# Mutating a nanobody against an ABM domain-containing protein

The target is an ABM domain-containing protein, possibly a single domain of a longer chain.

Target sequence: MAITINIYYSGTNGGAREFAKEMIASGIVEAIRAEKGNSRYEYFFPMDDEETVLLIDSWTDQEALDKHHASPMMTRITELREKYDLHMKVERYVSDVTDPLTKDAAFIRK

Starting nanobody sequence: QVQLQESGGGLVQAGGSLRLSCAASGSLSPDYVMGWYRQAPGKQREFVAISTEDRTRYAGSVKGRFTISRDNAKNTVYLQMNSLEPEDTAVYYCNVIDKADQYWGQGTQVTVSA

Structure prediction before any mutation:
């Protein structure tokens, strides 16, 4: 089952945004996107909260996510989280492959 | 400690080709990540291509024209750049990520003239 992790990073004085910039500029994001089983690794900015950055991070299965968590890349990520004194709210989702969005189809613009 | 040496840059006419090399000195674990980034004057460094043990990825602007490859016996990554355009003019940087460590080369200039 595909897994999506939403991580809401909270910081101060623009720290969450600077963290995301350093993650991108350092090449860590593209290295994660190149890991087997990563299907999404993308940062978003909430419109009404300047101190929060959302990461949407998707994996093809739990095995891929477990390998990522065990990788040395997590050490780099943990160091950056500490550098910017970030705190996290984490939401975990699994894909509902049994719902073809039939109920929503009338509302979706193509 | 790992040191990176880029080579292969230079001046080429639009439509031409160049092959960049990046050789890493020192010991690297088998799952190291190597890639290429570039920085044009007045712009931020941008992703070009990356090679891991399992996959390659390309920036959309270079896909189909550039090919990354690696020789693990030599700890070397190559970037074959075909159909070069003036917009490809930049300093190209080699990047290596090995476990918790990250290394950057000094860069090699690529200039594409009309």
């Amino acid at each position: 089952m595909a897994i999506t992790i939403n991580i809401y990073y909270s910081g101060t004085n623009g720290g969450a945004r600077e963290f995301a910039k350093e993650m991108i500029a350092s090449g860590i994001v593209e290295a994660i996107r190149a890991e087997k089983g990563n299907s999404r690794y993308e940062y978003f900015f909430p419109m009404d909260d300047e101190e929060t950055v959302l990461l949407i991070d998707s994996w093809t299965d739990q095995e891929a996510l477990d390998k990522h968590h065990a990788s040395p890349m997590m050490t780099r990520i943990t160091e950056l989280r500490e550098k910017y004194d970030l705190h996290m709210k984490v939401e975990r989702y699994v894909s509902d492959v049994t719902d073809p969005l039939t109920k929503d189809a009338a509302f979706i613009r193509k | 400690q790992v040191q990176l040496q880029e080579s292969g840059g230079g001046l080429v006419q639009a439509g031409g080709s160049l092959r960049l090399s990046c050789a890493a000195s020192g010991s690297l674990s088998p799952d190291y990540v190597m890639g290429w980034y570039r920085q044009a004057p007045g712009k931020q460094r941008e992703f070009v291509a990356i090679s891991t043990e399992d996959r390659t990825r390309y920036a959309g602007s270079v896909k189909g024209r550039f090919t990354i490859s690696r020789d693990n016996a030599k700890n070397t990554v190559y970037l074959q750049m075909n159909s070069l355009e003036p917009e490809d003019t930049a300093v190209y940087y080699c990047n290596v990520i090995d476990k918790a460590d990250q290394y950057w080369g000094q860069g090699t200039q690529v200039t594409v003239s009309a």

The site combines a mostly helical stretch from A25 to A34, the loop from E35 to N38, and helical residues between K67 and L80. Both chains are numbered sequentially, without an antibody numbering scheme. All structures and binding changes here are computed, not measured.

The starting nanobody lays its framework residues Y37, F47 and W104 against target G27, E30 and S26, respectively. Its CDR2 loop covers target residues from E30 to N38, while CDR3 reaches P72, T75 and R76. Every mutation is made in the nanobody, on the best design so far.

## D54R, K99Y and D101Y

Against the starting design, this mutant is predicted to bind more weakly. Originally, D54 in CDR2 rests against target K36, K99 in CDR3 lies on target P72, and D101 has no steady partner. The mutant cannot be placed with confidence. Arginine near a target lysine may be repelled, but any of the mutations could be responsible.

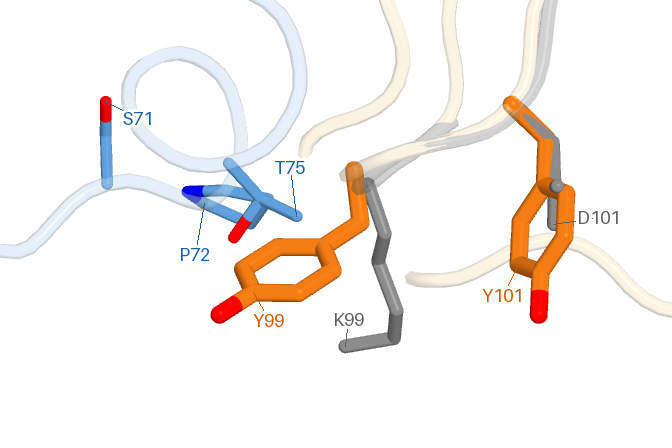
K99Y and D101Y overlaid on the earlier pose near target S71, P72 and T75, with old side chains gray, new ones orange and target residues blue. Here and below, any dashes link polar atoms that lie close in one sampled model; only those that persist from model to model count as bonds in the text.

## R55Y

R55Y destabilizes the modelled complex. In CDR2, R55 lies against target A34 and hydrogen-bonds to the backbone of E35 and N38. With tyrosine, no reliable pose emerges, perhaps because a rigid ring fits poorly beside this loop.

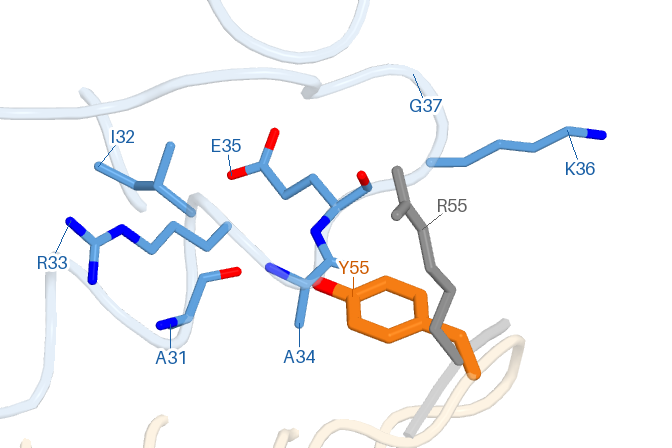
R55Y overlaid on the earlier pose, along target R33 to G37.

## I50Q and T52N

In silico, this pair looks like a downgrade. In CDR2, I50 sits against target E30 and A31, and T52 against A34. The mutant's placement is uncertain. Polar amides plausibly make poor partners for alanine methyl groups, although the two effects cannot be separated.

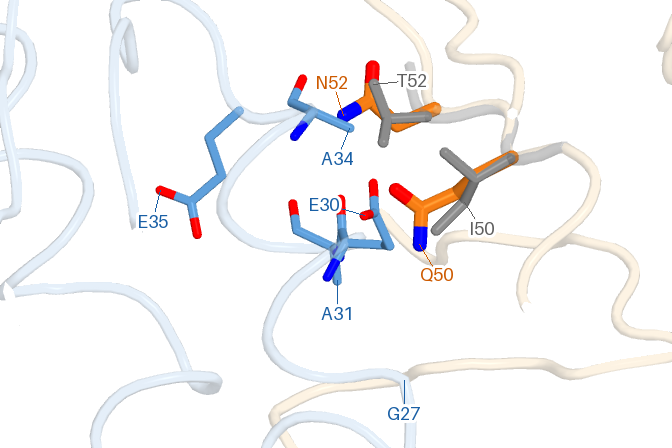
I50Q and T52N overlaid on the earlier pose near target E30, A31 and A34.

## A100L

With A100L, predicted binding comes out weaker than for the best design so far. The small CDR3 alanine touches target T75, whereas the leucine mutant finds no dependable pose. There may be too little room for a large branched side chain.

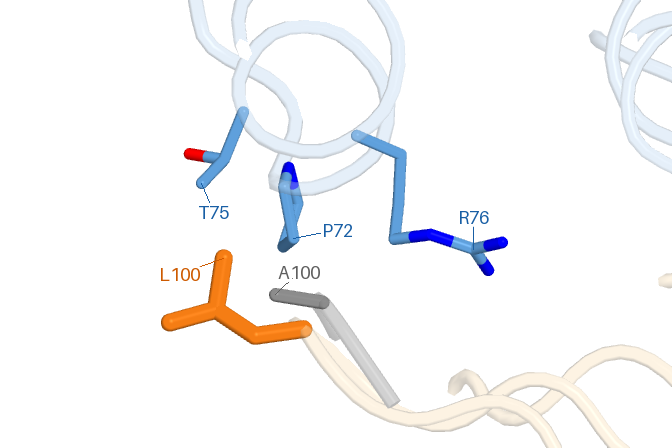
A100L overlaid on the earlier pose near target P72, T75 and R76.

## I97K

The I97K mutant is expected to bind less tightly. I97, in CDR3, only grazes target G27, I28, A31 and M73, yet replacing it leaves the pose unresolved. That patch is nonpolar and probably cannot repay the cost of taking a charged group out of water.

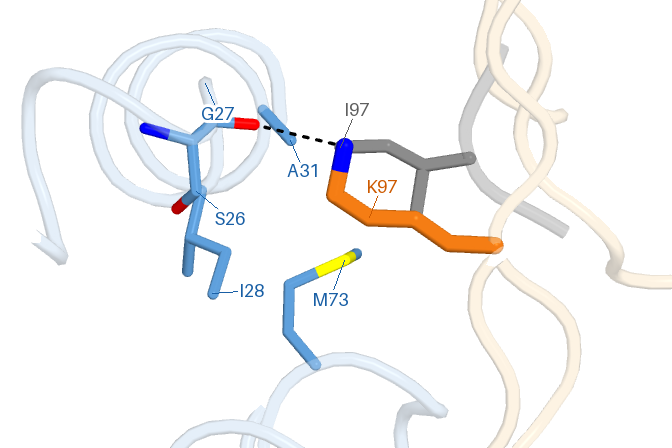
I97K near target G27, I28, A31 and M73.

## I50W and R55Y

Together, these CDR2 mutations make the predicted complex less stable. They replace the isoleucine on target E30 and A31 and the arginine bonded to the target loop, and no convincing pose results. R55Y is already unfavorable alone, so this says little about tryptophan. The starting design remains the best so far.

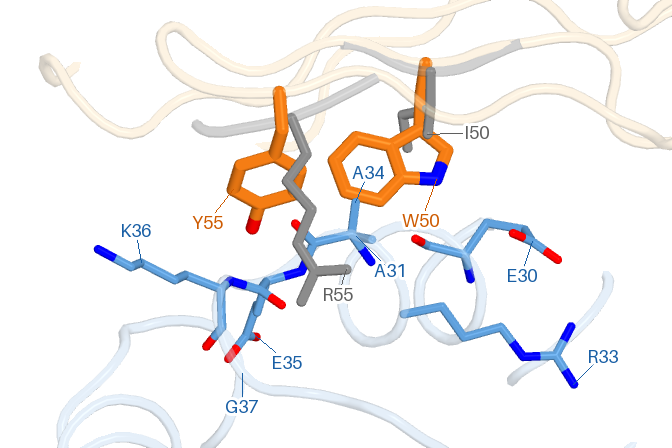
I50W and R55Y overlaid on the earlier pose near target E30, A31, A34 and E35.

## T52G and D101G

Computationally, this pair looks like a large upgrade. G52 in CDR2 only brushes target A34, where threonine packed, and G101 in CDR3 comes just within reach of R76, where aspartate had no steady contact.

The gains lie elsewhere. Nanobody V33 now meets target M73, I97 meets P72, and K99 hydrogen-bonds to the backbone of A70. Removing side chains may let the loops settle closer, though neither glycine can be credited individually. Both are carried forward.

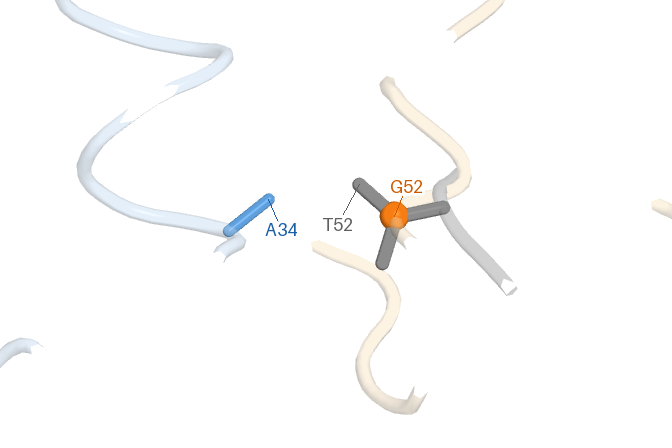
T52G beside target A34.

## D31G

With D31G, computed binding comes out much stronger than for the best design so far. In that design, D31 in CDR1 presses on target P72, which glycine hardly reaches.

Nanobody V33 gains target A31, D54 forms a salt bridge with K67, and N95 hydrogen-bonds to the backbone of S26. In exchange, I97 leaves P72, and the hydrogen bonds from Y37 to G27 and from K99 to A70 disappear. An aspartate against a nonpolar proline ring may have hindered a better fit. G31 is kept.

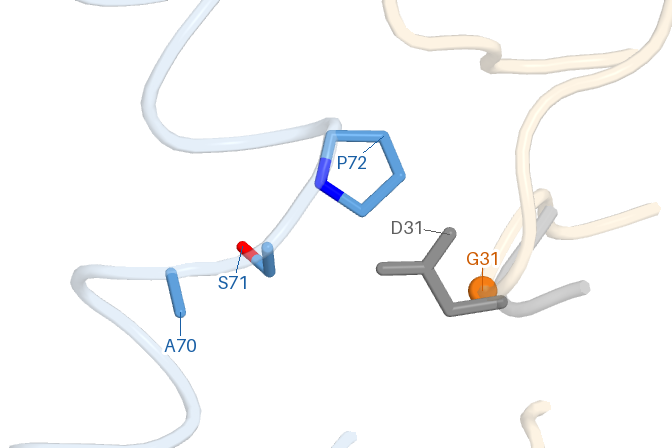
D31G near target A70, S71 and P72.

## D54E

The D54E mutant is predicted to bind more weakly. D54 touches target K36 and forms a salt bridge with K67. Glutamate, one carbon longer, pairs with K36 and gives up K67. Since the charge is unchanged, the choice of partner may be what matters.

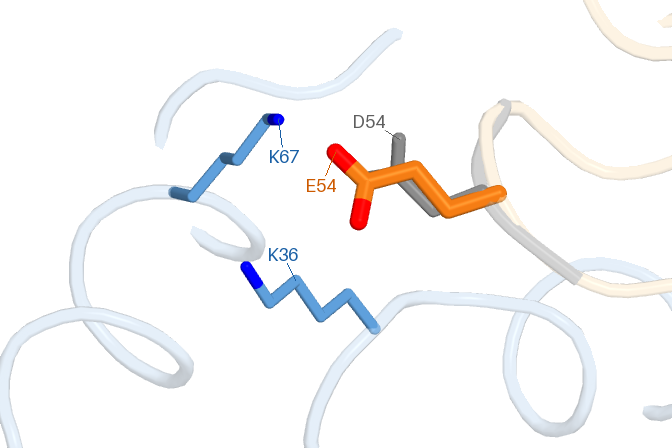
D54E with target K36 and K67.

## S29T, V33A and A100S

These mutations stabilize the modelled complex. In CDR1, T29 reaches target P72, where serine had no steady contact, and A33 keeps target A31 while releasing M73. In CDR3, S100 skims R76 just as alanine did.

Nanobody I97 now also lies against target R76, and the D98 backbone hydrogen-bonds to it, while D54 loses touch with K36. Closer engagement of P72 and R76 could explain the gain, but no mutation is isolated. All three are carried forward.

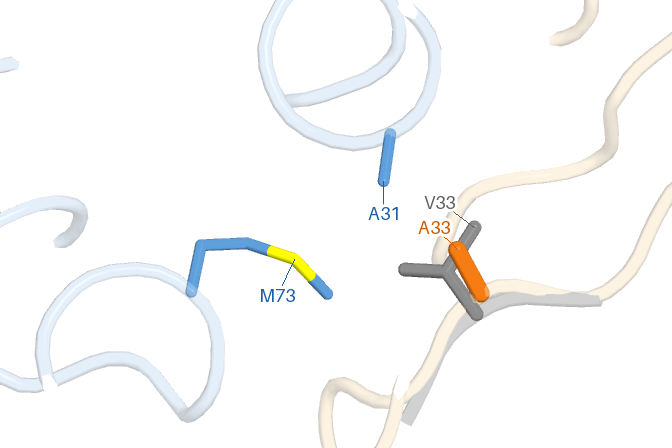
V33A beside target A31 and M73.

## I97Y

In silico, I97Y looks like a steep downgrade. Isoleucine now nestles among target G27, I28, A31, M73 and R76, and tyrosine loses G27 and R76. Despite some new contacts elsewhere, nanobody A33 leaves target A31 and the D54 salt bridge to K67 breaks. The ring seems too bulky, disturbing the surrounding fit.

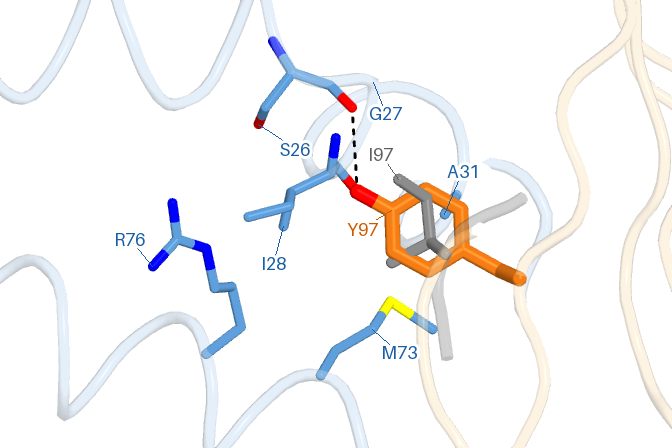
I97Y among target G27, I28, A31, M73 and R76.

## A33V, R55V and R57V

With these valines, predicted binding comes out far weaker. The pose shifts, and nanobody residue 33 moves from target A31 to P72 and M73. In CDR2, V55 and V57 still touch the target helix, but R55's hydrogen bonds to the loop and R57's salt bridge with E30 are gone. Nanobody E53 also loses its salt bridge with K67. Nonpolar packing apparently does not replace this polar network.

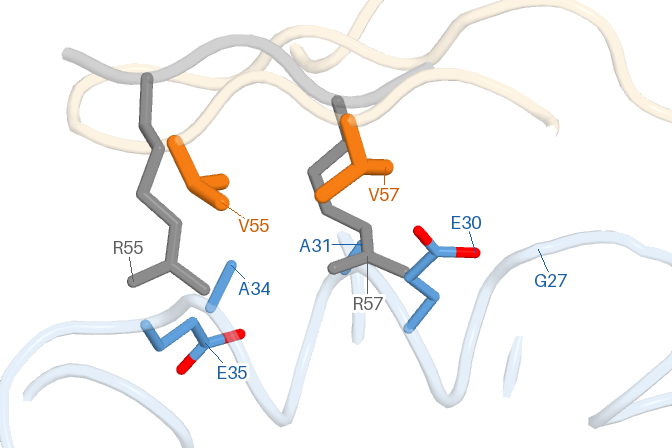
R55V and R57V near target E30, A31 and A34, with the old binder overlaid on the new pose.

## G31D, D98N and G101P

This mutant is expected to bind much less tightly. Beforehand, G31 lightly touches target P72 and M73, the D98 backbone bonds to R76, and G101 sits near R76. Afterwards the pose shifts and none of these positions holds a steady contact. G31D reverses a favorable mutation, and proline may constrain CDR3, but their shares are unknown.

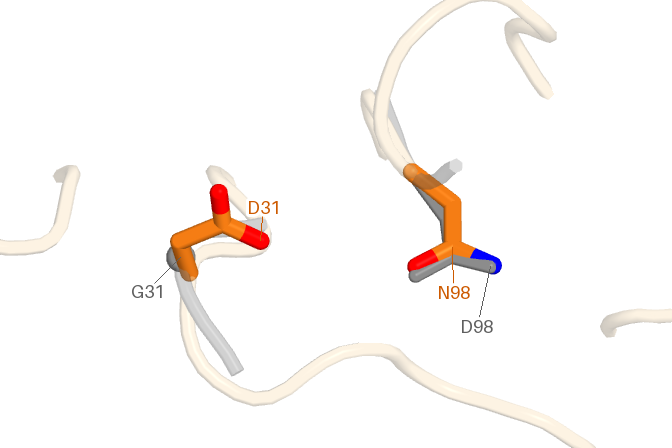
G31D and D98N, with the old binder overlaid on the new pose and no target residue close enough to draw.

## D54E in the updated background

Here, D54E leaves the predicted stability of the complex essentially unchanged. Glutamate keeps aspartate's salt bridge with target K67 and adds one with K36. Alongside the earlier D54E mutant, this suggests that holding K67 counts for more than gaining K36. D54 stays.

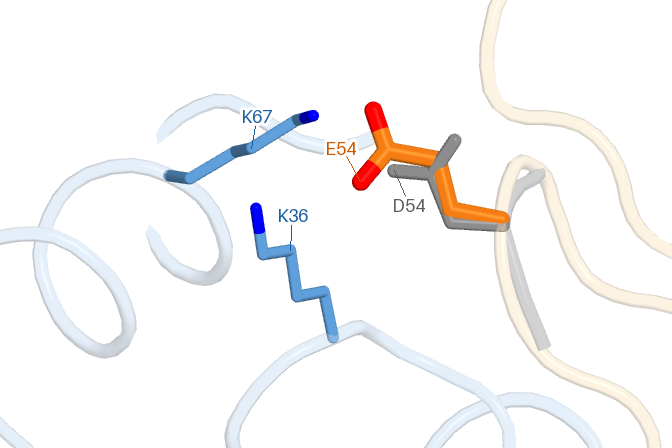
D54E in this background, with target K36 and K67.

## R55N

Computationally, R55N looks like a wash. Asparagine stays against target A34 but drops arginine's hydrogen bonds to the backbone of R33, E35 and N38. Nanobody I97, D98 and Q102 also lose contacts with R76. The contacts do not explain why these losses cost so little, but arginine appears replaceable here. R55 is retained.

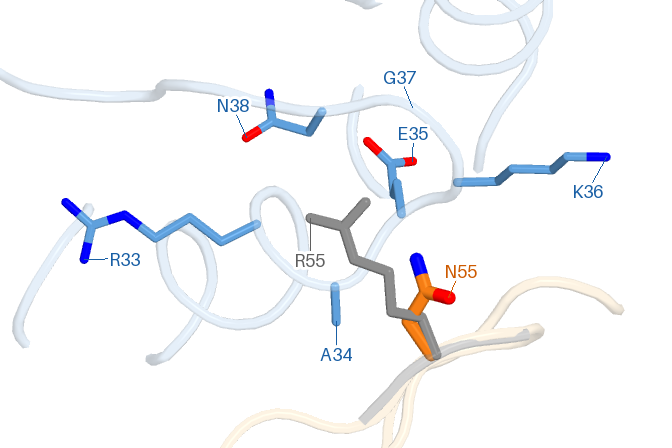
R55N along target R33 to N38.

## R57G and I97V

With this pair, modelled binding comes out far weaker than for the best design so far. R57G removes the salt bridge to target E30 and the packing on R33 and A34, while I97V shortens the side chain facing I28 and M73. No trustworthy pose remains, and either loss could be the cause.

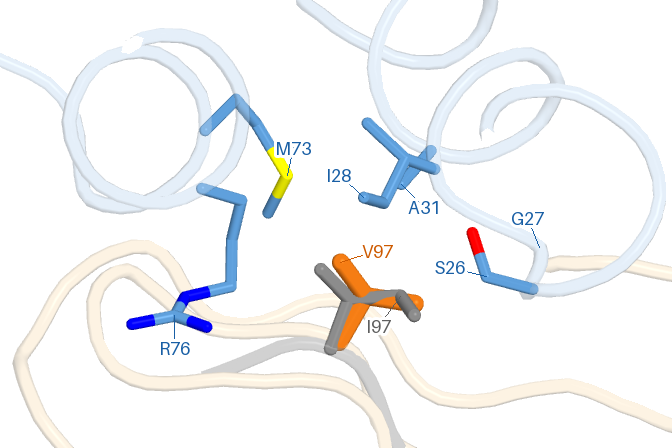
I97V overlaid on the earlier pose near target I28, A31, M73 and R76.

## R55G and D98F

This mutant is predicted to bind much more weakly. G55 forfeits the hydrogen bonds to the target loop and scarcely touches A34, while F98 loses the backbone bond to R76. Nanobody Y32 gains target E35 and P72, but E53 loses K67 and I97 loses A31 and R76. R55N gives up the same hydrogen bonds harmlessly, so the lost packing or the phenylalanine is a likelier cause.

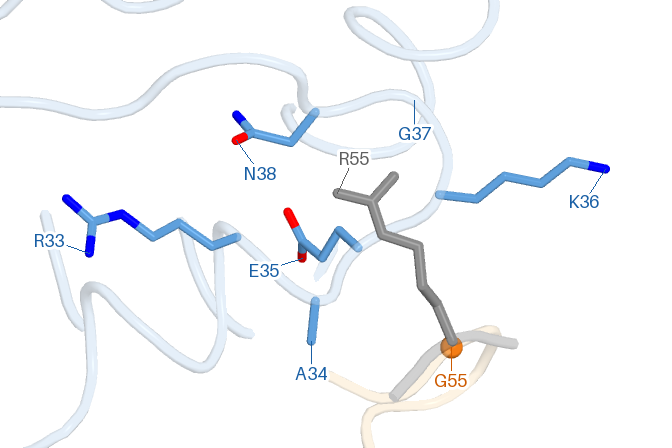
R55G along target R33 to N38.

## I50Q, I97Q and G101R

These mutations strongly destabilize the modelled complex, which has no well-defined pose. Glutamines replace the isoleucines that cover target A31 and its neighbors, and arginine replaces the glycine near target R76. Lost hydrophobic contact and charge repulsion are both plausible causes.

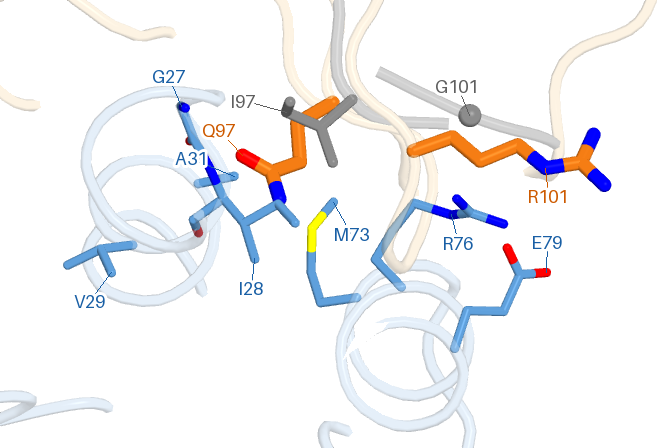
I97Q and G101R overlaid on the earlier pose near target I28, M73, R76 and E79.

## I97R

In silico, I97R looks like a major downgrade. Isoleucine's contacts with target G27, I28, A31, M73 and R76 give way to an uncertain placement. As with lysine, a long, positive side chain seems ill suited to a nonpolar patch bordered by an arginine.

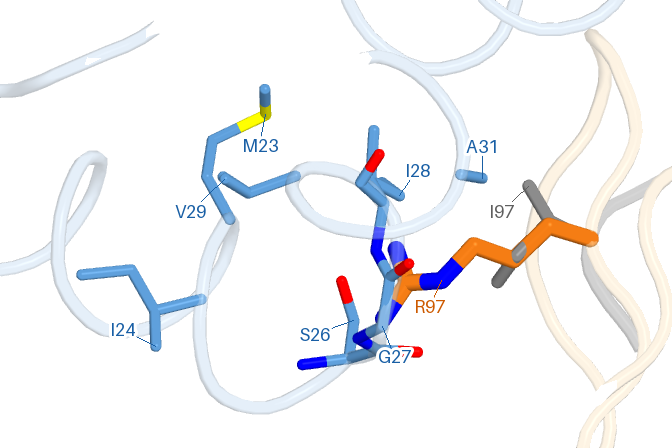
I97R overlaid on the earlier pose near target G27, I28 and A31.

## The best design

The best design overall carries S29T, D31G, V33A, T52G, A100S and D101G. Its interface is modelled with confidence, and it is predicted to bind far better than the starting nanobody.

Final sequence: QVQLQESGGGLVQAGGSLRLSCAASGSLTPGYAMGWYRQAPGKQREFVAISGEDRTRYAGSVKGRFTISRDNAKNTVYLQMNSLEPEDTAVYYCNVIDKSGQYWGQGTQVTVSA

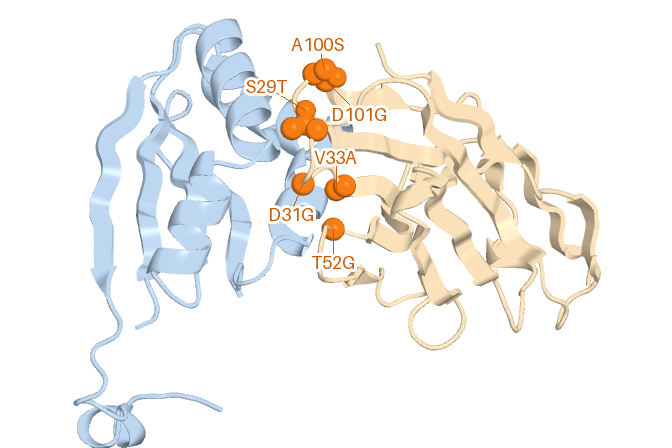
The final complex, with the target pale blue, the nanobody pale orange and the mutated side chains shown as orange spheres.

## What this target wants from a binder

The predictions favor a medium-sized hydrophobic side chain on the target patch of G27, I28, A31 and M73. Isoleucine at nanobody position 97 fills this role, and lysine, arginine and tyrosine each do worse. Nanobody I50 and the aromatic Y37, F47 and W104 extend the packing across target S26 to A31.

Around this core, the favored design matches charges, with nanobody E53 and D54 facing target K67 and R57 facing E30, though R57 is never changed alone. CDR3 holds target R76 through Q102 and backbone hydrogen bonds. Nanobody position 55, against target A34, accepts arginine or asparagine, but not tyrosine.

Elsewhere, the predictions favor small side chains in the nanobody's loops. Glycine at 31 has the clearest support, while glycines at 52 and 101, and T29, A33 and S100, help as groups. They argue against charge or an aromatic ring at 97, leucine at 100, and changes that pull the binder's acidic residues away from target K67.